Scientist: The target is a rubrerythrin diiron-binding domain-containing protein from an unclassified Zixibacteria organism: MSPVSQTVLDGLNEGIKAELAAYVFYMKGMHSTSEQRLKDLLATLASEEKDHYKILERQYDNLVRSEIWAPYNDIMLQPGLPNIDEQVEDVHDEYIDEITEKTSPMRILEIALMLEKRARDHYAGMAEKVDDPRGKEMFKYLSKFENVHVNKITKMMKEFEK

The starting design is an 89-residue minibinder: EEKEERLERVKEGLIRILSPFLSKEEAEKAVADLVEEVGKVKTKEEAIEVAKKVIKKYGLEDNPDFAEFYKDQGPFFYDIVEKLVDVLQ

The predicted pose of the binder on its target:
């Protein structure tokens, strides 16, 4: 059993903050746009970022309390996972503040793409830094999942480019 | 914890695992098939074989994104299928 480094804990917190910011951004974008296809995509992305937030928060808490990583599946199936909505009021991000009812679907998608690529690359980097196989597996999974988000966003951007 | 609540969480987990590769409707339908067919077997080995049939039925065996994910995370999916057996008894 290896002690959990502060670098790993800081990386988890960075991921938690990123998921929360993305969730808030997607919720705001979803309510701001009149494009139904974009609204539906953003709702899906928000729901999935909410899931990622719950996993990361519980894993952070596990490490702080016990210094023991839990497998992703064991966390996902636990009752009483953290509620992201309790943290929404503290989120401040210039990209969230930019969104209004006048913001184009393409601009919303451009911001979404940037956020997802940052998260993907962050989790890939964390997978390299973490030695525990359960933590490494979690970060690899999250990185792959965010890459699926990148692909979904890119596909919709092409539809709006025509 | 109530058995029904545990079952719902396992179903939700299976949907989350499949959702990157299937539409929401397809993922829900695949999980419904899993629950029904896994409910007919007694062993985890039998449940894994059920899961392989469902993967094939929904085209996931030939899905390049799922195939790539499966090589790294295949045990991940089957672990939850085994948990489904425990919940369904």
């Amino acid at each position: 059993m290896s002690p959990v480094s502060q670098t790993v804990l800081d990386g988890l917190n960075e991921g938690i903050k990123a998921e929360l910011a993305a969730y808030v951004f997607y919720m705001k974008g979803m309510h701001s746009t009149s494009e139904q296809r974009l609204k539906d995509l953003l709702a899906t992305l928000a729901s999935e970022e909410k899931d990622h937030y719950k996993i990361l928060e519980r894993q952070y808490d596990n490490l702080v309390r016990s210094e023991i990583w839990a497998p992703y599946n064991d966390i996902m199936l636990q009752p009483g996972l953290p509620n992201i909505d309790e943290q929404v009021e503290d989120v401040h991000d210039e990209y969230i503040d930019e969104i209004t009812e006048k913001t184009s679907p393409m601009r919303i998608l451009e911001i979404a793409l940037m956020l997802e690529k940052r998260a993907r690359d962050h989790y890939a980097g964390m997978a390299e830094k973490v030695d525990d196989p359960r933590g490494k597996e979690m970060f690899k999974y999250l990185s792959k999942f965010e890459n699926v988000h990148v692909n979904k966003i890119t596909k919709m951007m092409k539809e709006f480019e025509k | 914890e109530e058995k029904e609540e545990r079952l719902e969480r396992v179903k939700e987990g299976l949907i989350r695992i499949l959702s990157p590769f299937l539409s929401k409707e397809e993922a829900e339908k695949a999980v419904a098939d899993l629950v029904e067919e896994v409910g007919k077997v007694k062993t985890k080995e039998e449940a894994i074989e059920v899961a392989k049939k469902v993967i094939k039925k929904y085209g996931l065996e030939d899905n390049p994104d799922f195939a790539e994910f499966y090589k790294d995370q295949g045990p991940f999916f089957y672990d939850i299928v085994e948990k489904l057996v425990d919940v369904l008894q």

How does it sit?

Colleague: Every structure and binding outcome here is computed, not measured. From the binder's first helix, Arg9 meets target Leu77 and Pro79, Arg16 pairs with target Asp51, and Ile17 touches target Met76. The binder's loop residue Pro20 rests on target Phe145.

On its fourth helix, Phe69 and Phe76 flank target Tyr141, and Asp72 pairs with target Lys144. Binder Asp79 and Ile80 meet target Asn73, and binder Lys83 pairs with target Asp74.

Scientist: Would you keep or drop a binder variant with p.Arg9Glu and p.Phe76Lys?

Colleague: Drop it; predicted binding suffers greatly. No reliable pose emerges. One replacement reverses the charge of an arginine that hydrogen-bonds to target Leu77's backbone, and the other removes a ring from target Tyr72 and Tyr141. Either could be responsible.

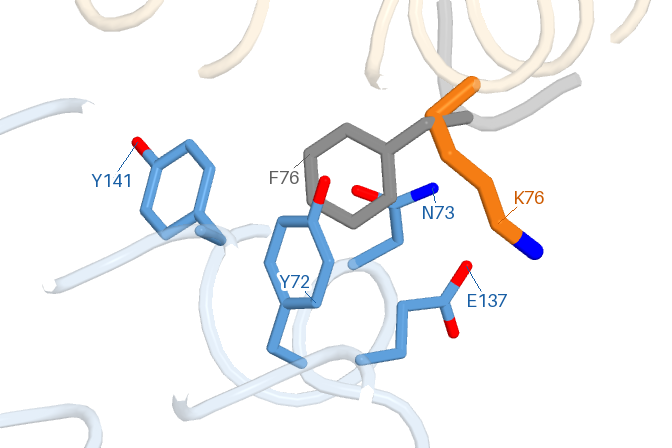
The p.Phe76Lys replacement near target Tyr72, Asn73, Glu137 and Tyr141, with the old side chain gray, the new one orange and target residues blue. Throughout, dashed lines are the polar contacts of just the one model drawn; the description keeps to bonds found in a majority of the models.

Scientist: Relative to the starting design, is p.Ile80Gln tighter or looser?

Colleague: Looser, by prediction, with an uncertain pose. The isoleucine lies against target Asn73 and Met76, and a polar amide probably suits the methionine less well.

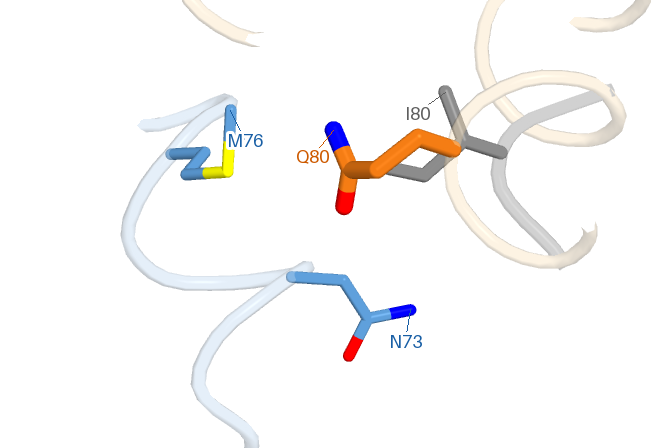
The p.Ile80Gln replacement beside target Asn73 and Met76.

Scientist: Does p.Pro20Leu compromise recognition?

Colleague: Yes, predicted recognition is severely compromised. The binder has no dependable placement. Proline may both fit target Phe145 and hold the binder's loop in shape, which the larger, more flexible leucine might not.

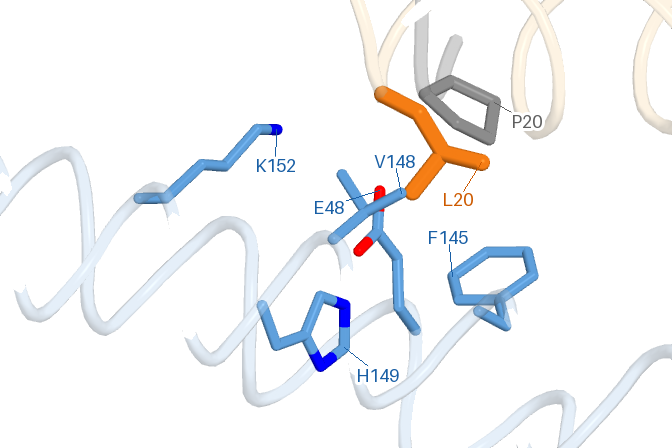
The p.Pro20Leu replacement near target Phe145, Val148 and His149.

Scientist: With p.Arg16Lys and p.Ile17Gln, does it bind more tightly than the starting design?

Colleague: Yes, it is predicted to bind more tightly. Lysine preserves the salt bridge to target Asp51, while glutamine trades contact with target Met76 for a hydrogen bond to target Tyr141. This variant cannot divide the credit, and both replacements carry forward.

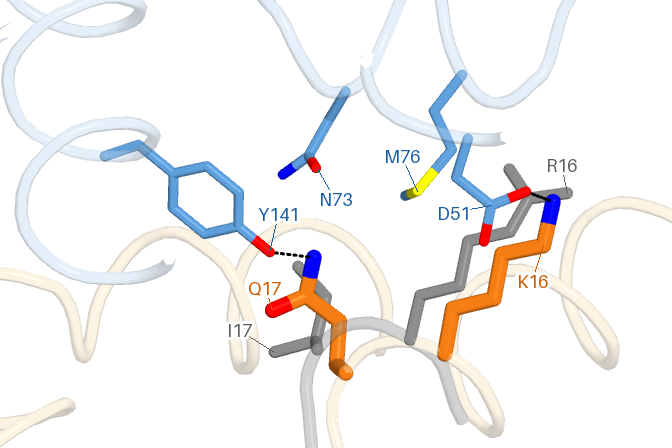
The p.Arg16Lys and p.Ile17Gln replacements near target Asp51, Met76 and Tyr141.

Scientist: On that background, does p.Phe76Lys alone favour or disfavour binding?

Colleague: It disfavours predicted binding. Lysine gains a salt bridge to target Glu137 but gives up the ring's packing on target Tyr72 and Tyr141. Binder Gln17 and Asp79 also lose their hydrogen bonds. The new charge pair apparently cannot repay those losses.

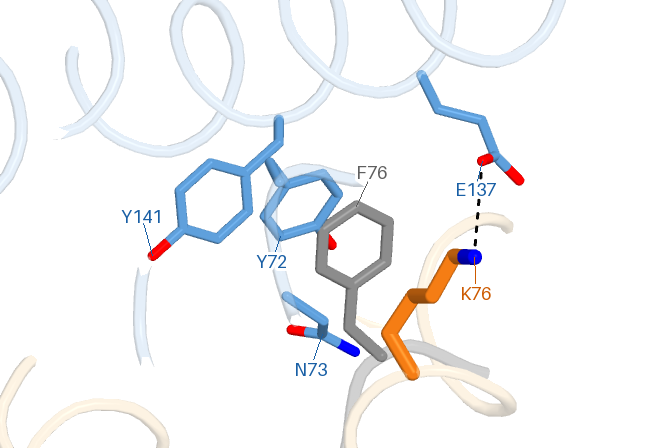
The p.Phe76Lys replacement among target Tyr72, Asn73, Glu137 and Tyr141.

Scientist: Would you keep p.Phe69Tyr with p.Lys83Phe?

Colleague: Drop them; modelled binding suffers badly. The pose is unresolved. Tyrosine adds a hydroxyl where phenylalanine nestles among target Tyr141, Lys144, Phe145 and Val148, and an uncharged ring at binder position 83 cannot form the salt bridge to target Asp74. Either or both may hurt.

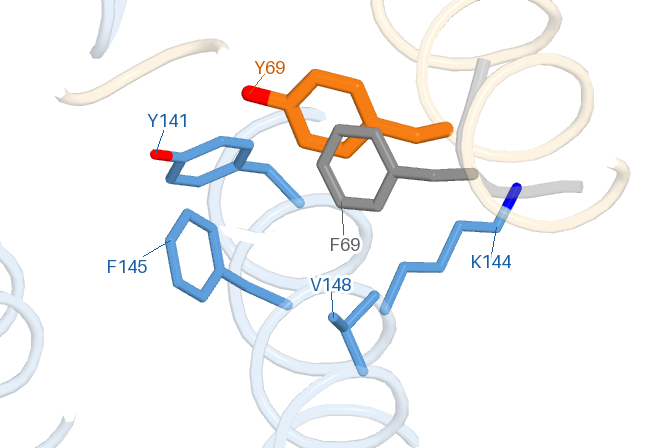
The p.Phe69Tyr replacement among target Tyr141, Lys144, Phe145 and Val148.

Scientist: Is the reversion p.Lys16Arg tighter or looser than the best design so far?

Colleague: Looser, in the prediction. Arginine retains the bridge to target Asp51 and adds contacts with target Met76, but approaches the positive target Lys54. Binder Pro20 also loses a backbone hydrogen bond to target Lys152. Lysine stays, perhaps because it reaches the acid with less repulsion.

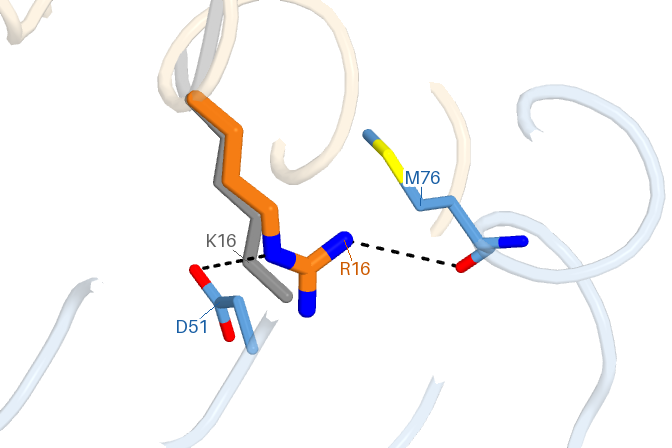
The p.Lys16Arg replacement beside target Asp51 and Met76.

Scientist: Does p.Lys83Arg compromise recognition?

Colleague: No, predicted recognition improves. Arginine keeps the salt bridge to target Asp74 and the contact with target Leu77, and its broad, flat tip may explain the added packing on target Asn73. Elsewhere, binder Asp65 gains a hydrogen bond to target Asn151. This becomes the best design so far.

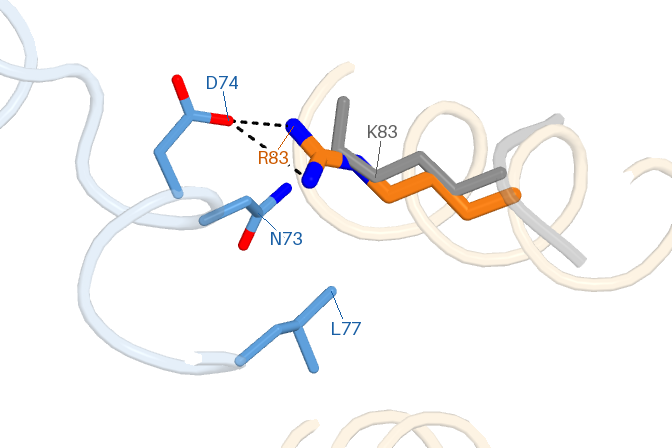
The p.Lys83Arg replacement beside target Asn73, Asp74 and Leu77.

Scientist: Does p.Ile80Leu bind more tightly than that?

Colleague: No, predicted binding is about as tight. Leucine still touches target Asn73 but exchanges target Met76 for Leu77, and binder Asp65 loses its hydrogen bond. Given the glutamine result, hydrophobic character seems more important here than branching. Isoleucine stays.

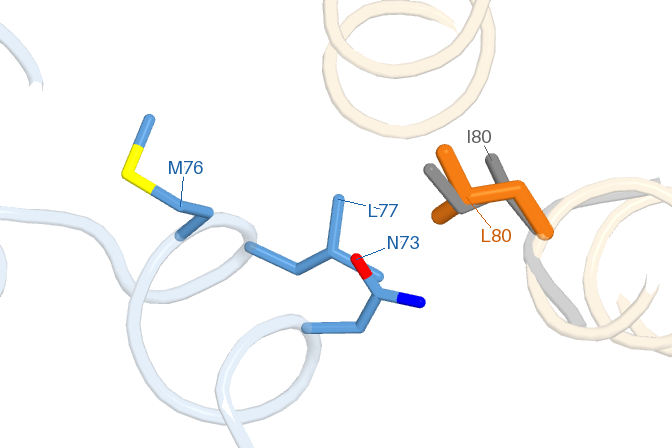
The p.Ile80Leu replacement near target Asn73, Met76 and Leu77.

Scientist: Comment on whether p.Arg9Lys with p.Phe76Glu favours binding.

Colleague: The pair strongly disfavours predicted binding. Lysine only grazes target Leu77 and Pro79, losing arginine's hydrogen bond. Glutamate loses target Tyr141 and brings negative charge close to target Glu137. Neighbouring contacts disappear too, and neither replacement can be singled out.

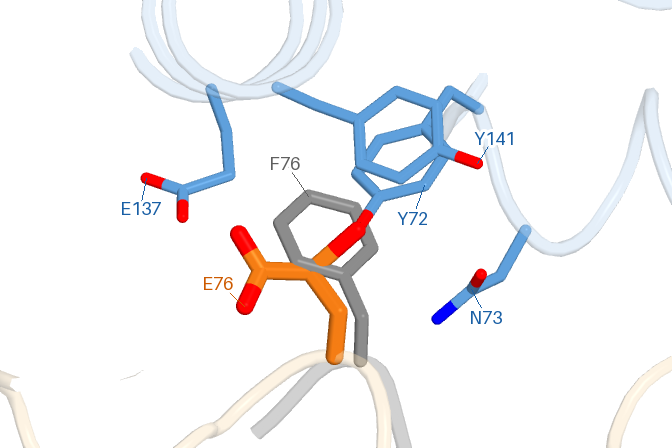
The p.Phe76Glu replacement among target Tyr72, Asn73, Glu137 and Tyr141.

Scientist: Keep or drop p.Phe76His?

Colleague: Either way; predicted binding hardly shifts. Histidine loses target Tyr141 but still lies against target Tyr72 and Glu137, with the backbone hydrogen bond to target Asn73 intact. A smaller flat ring seems sufficient. Phenylalanine remains.

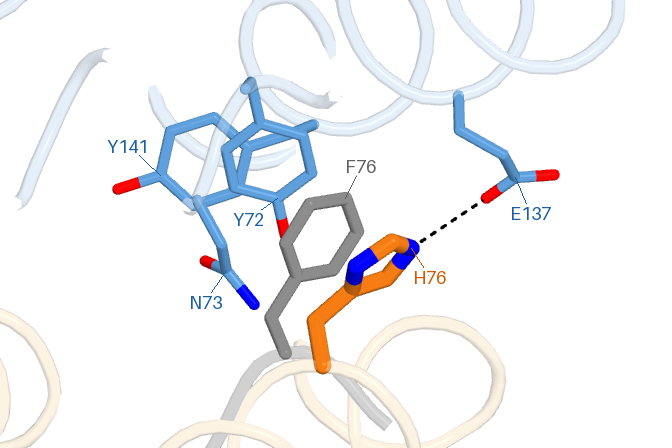
The p.Phe76His replacement among target Tyr72, Asn73, Glu137 and Tyr141.

Scientist: Is p.Phe76Ser tighter or looser than the best design so far?

Colleague: Looser, as modelled. Serine makes only a glancing contact with target Asn73. Binder Pro75 picks up target Tyr72, Glu137 and Tyr141, but apparently cannot substitute for the ring.

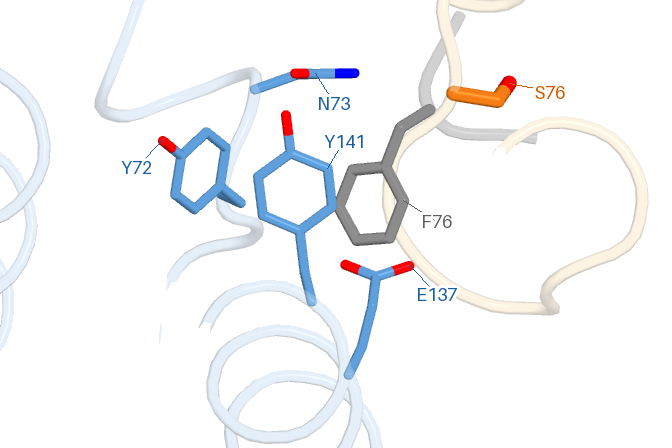
The p.Phe76Ser replacement near target Tyr72, Asn73, Glu137 and Tyr141.

Scientist: Does p.Arg83Ala compromise recognition?

Colleague: Yes, predicted recognition falls sharply. Alanine loses the bridge to target Asp74 and scarcely reaches target Leu77, while binder Asp79 loses its hydrogen bond to target Asn73. Charge, length or both could matter.

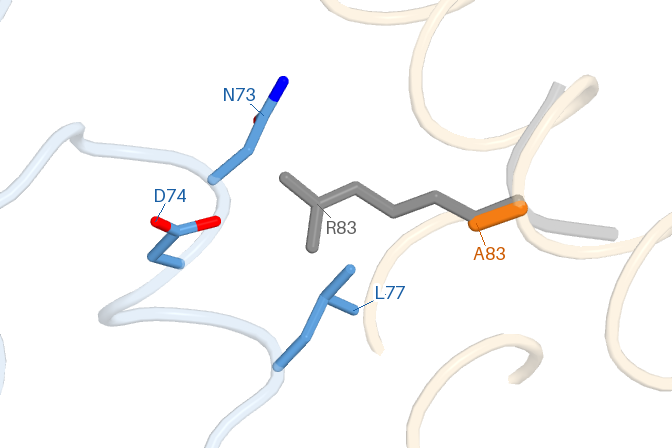
The p.Arg83Ala replacement near target Asn73, Asp74 and Leu77.

Scientist: Does p.Arg83Tyr bind more tightly than the best design so far?

Colleague: No, it is expected to bind far less tightly. The model finds no convincing pose. Tyrosine offers bulk without charge, which suggests that this position needs a positive partner for target Asp74.

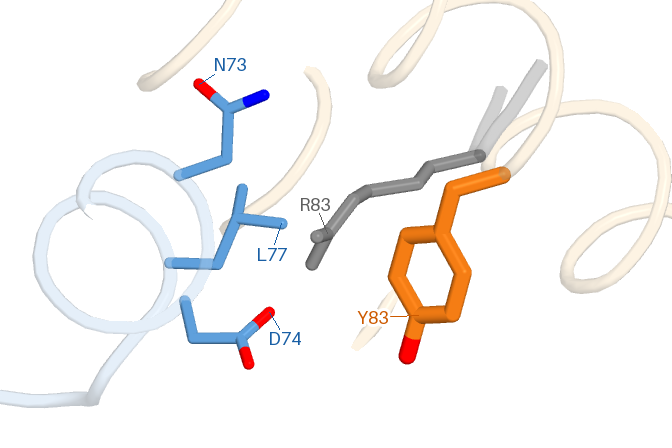
The p.Arg83Tyr replacement near target Asn73, Asp74 and Leu77.

Scientist: Does p.Gln17Phe favour or disfavour binding?

Colleague: It strongly favours predicted binding. Glutamine's hydrogen bond to target Tyr141 gives way to packing against the same residue. A ring plausibly buries more nonpolar surface there, and costs less to strip of water than an amide. This is now the best design so far.

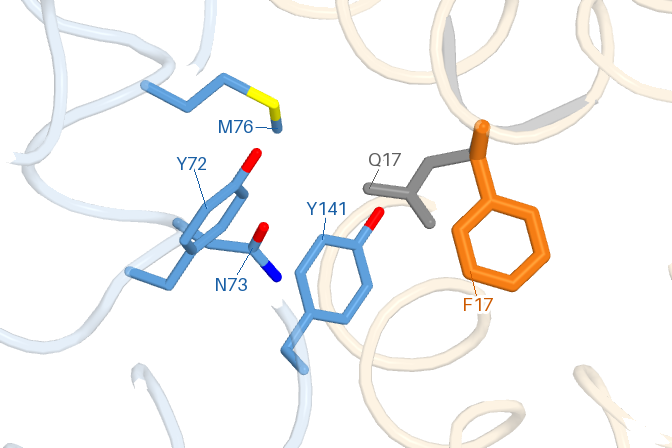
The p.Gln17Phe replacement near target Tyr72, Asn73, Met76 and Tyr141.

Scientist: Would you keep p.Ser19Thr with p.Phe21Ile?

Colleague: Drop them; computed binding suffers greatly. Threonine gains a hydrogen bond to target Glu48, which serine only brushes, while isoleucine loses most of phenylalanine's contact with target Val148. The lost packing is a plausible cause, but the two effects are not separated.

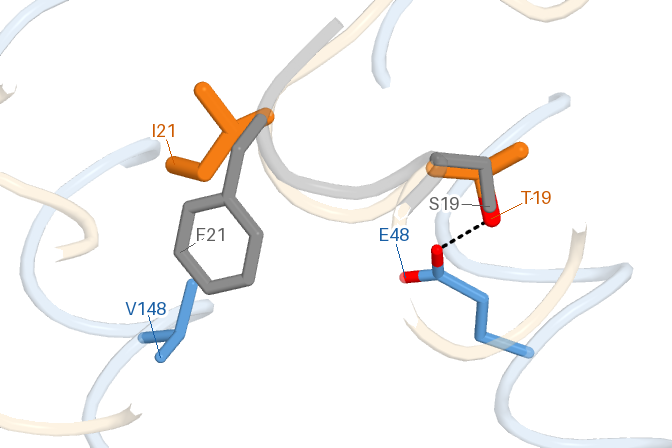
The p.Ser19Thr and p.Phe21Ile replacements near target Glu48 and Val148.

Scientist: Is p.Glu68Asp tighter or looser than the best design so far?

Colleague: Neither; predicted affinity is about the same. Glutamate only skims target Asn147 and Asn151, and the shorter aspartate makes no lasting contact, so there seems little to lose. Glutamate stays.

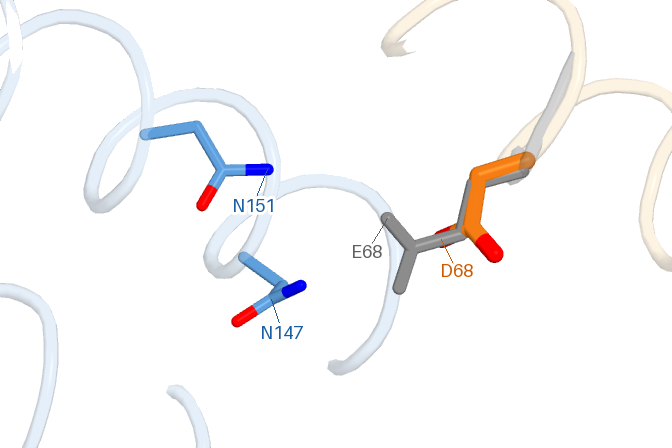
The p.Glu68Asp replacement near target Asn147 and Asn151.

Scientist: Does p.Asp79Gln compromise recognition?

Colleague: Yes, predicted recognition is compromised. Glutamine keeps the hydrogen bond to target Asn73 and adds one to target Glu137, although binder Arg83 loses its packing on that asparagine. The contacts do not clearly explain the decline.

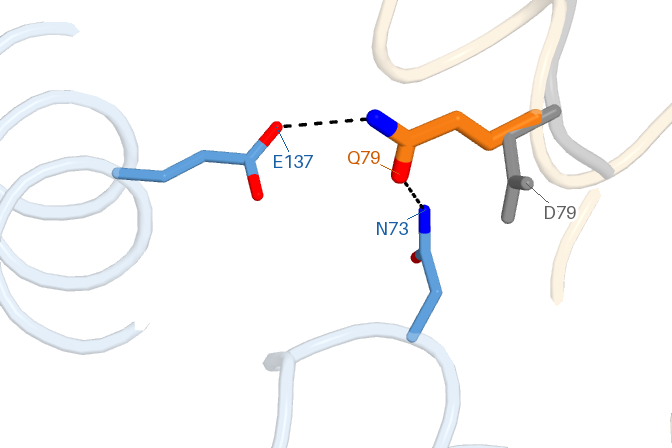
The p.Asp79Gln replacement beside target Asn73 and Glu137.

Scientist: Which design is best overall?

Colleague: The one carrying p.Arg16Lys, p.Ile17Phe and p.Lys83Arg relative to the start. It is predicted to bind far better, with a confidently modelled interface. Its sequence is: EEKEERLERVKEGLIKFLSPFLSKEEAEKAVADLVEEVGKVKTKEEAIEVAKKVIKKYGLEDNPDFAEFYKDQGPFFYDIVERLVDVLQ

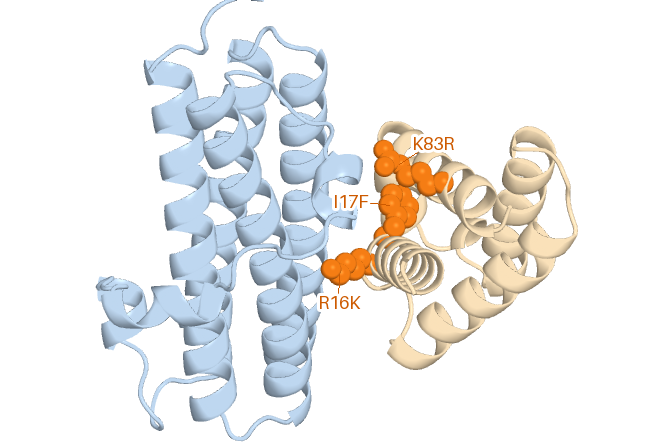
The final complex, with the target pale blue, the binder pale orange and side chains that differ from the start as orange spheres.

Scientist: What does this target want from a binder?

Colleague: The predictions favour rings around target Tyr141 and Tyr72: phenylalanine at binder position 17, and phenylalanine or histidine at 76. They favour positive partners for the target's acids, with binder Lys16 facing Asp51 and binder Arg83 facing Asp74. In the binder, they also prefer isoleucine or leucine at 80, proline at 20 and aspartate at 79.

Binder Arg9, Phe21 and Phe69 make contacts that look worth preserving, though each is changed only alongside another replacement. Binder Asp65 and Asp72 supply salt bridges to target Lys155 and Lys144, but are untested.

The predictions argue against an uncharged residue at binder position 83, losing the ring at 76, glutamine at 79 or 80, and leucine at 20. An extra hydrogen bond or salt bridge is no guarantee of a predicted gain, especially when packing is given up for it.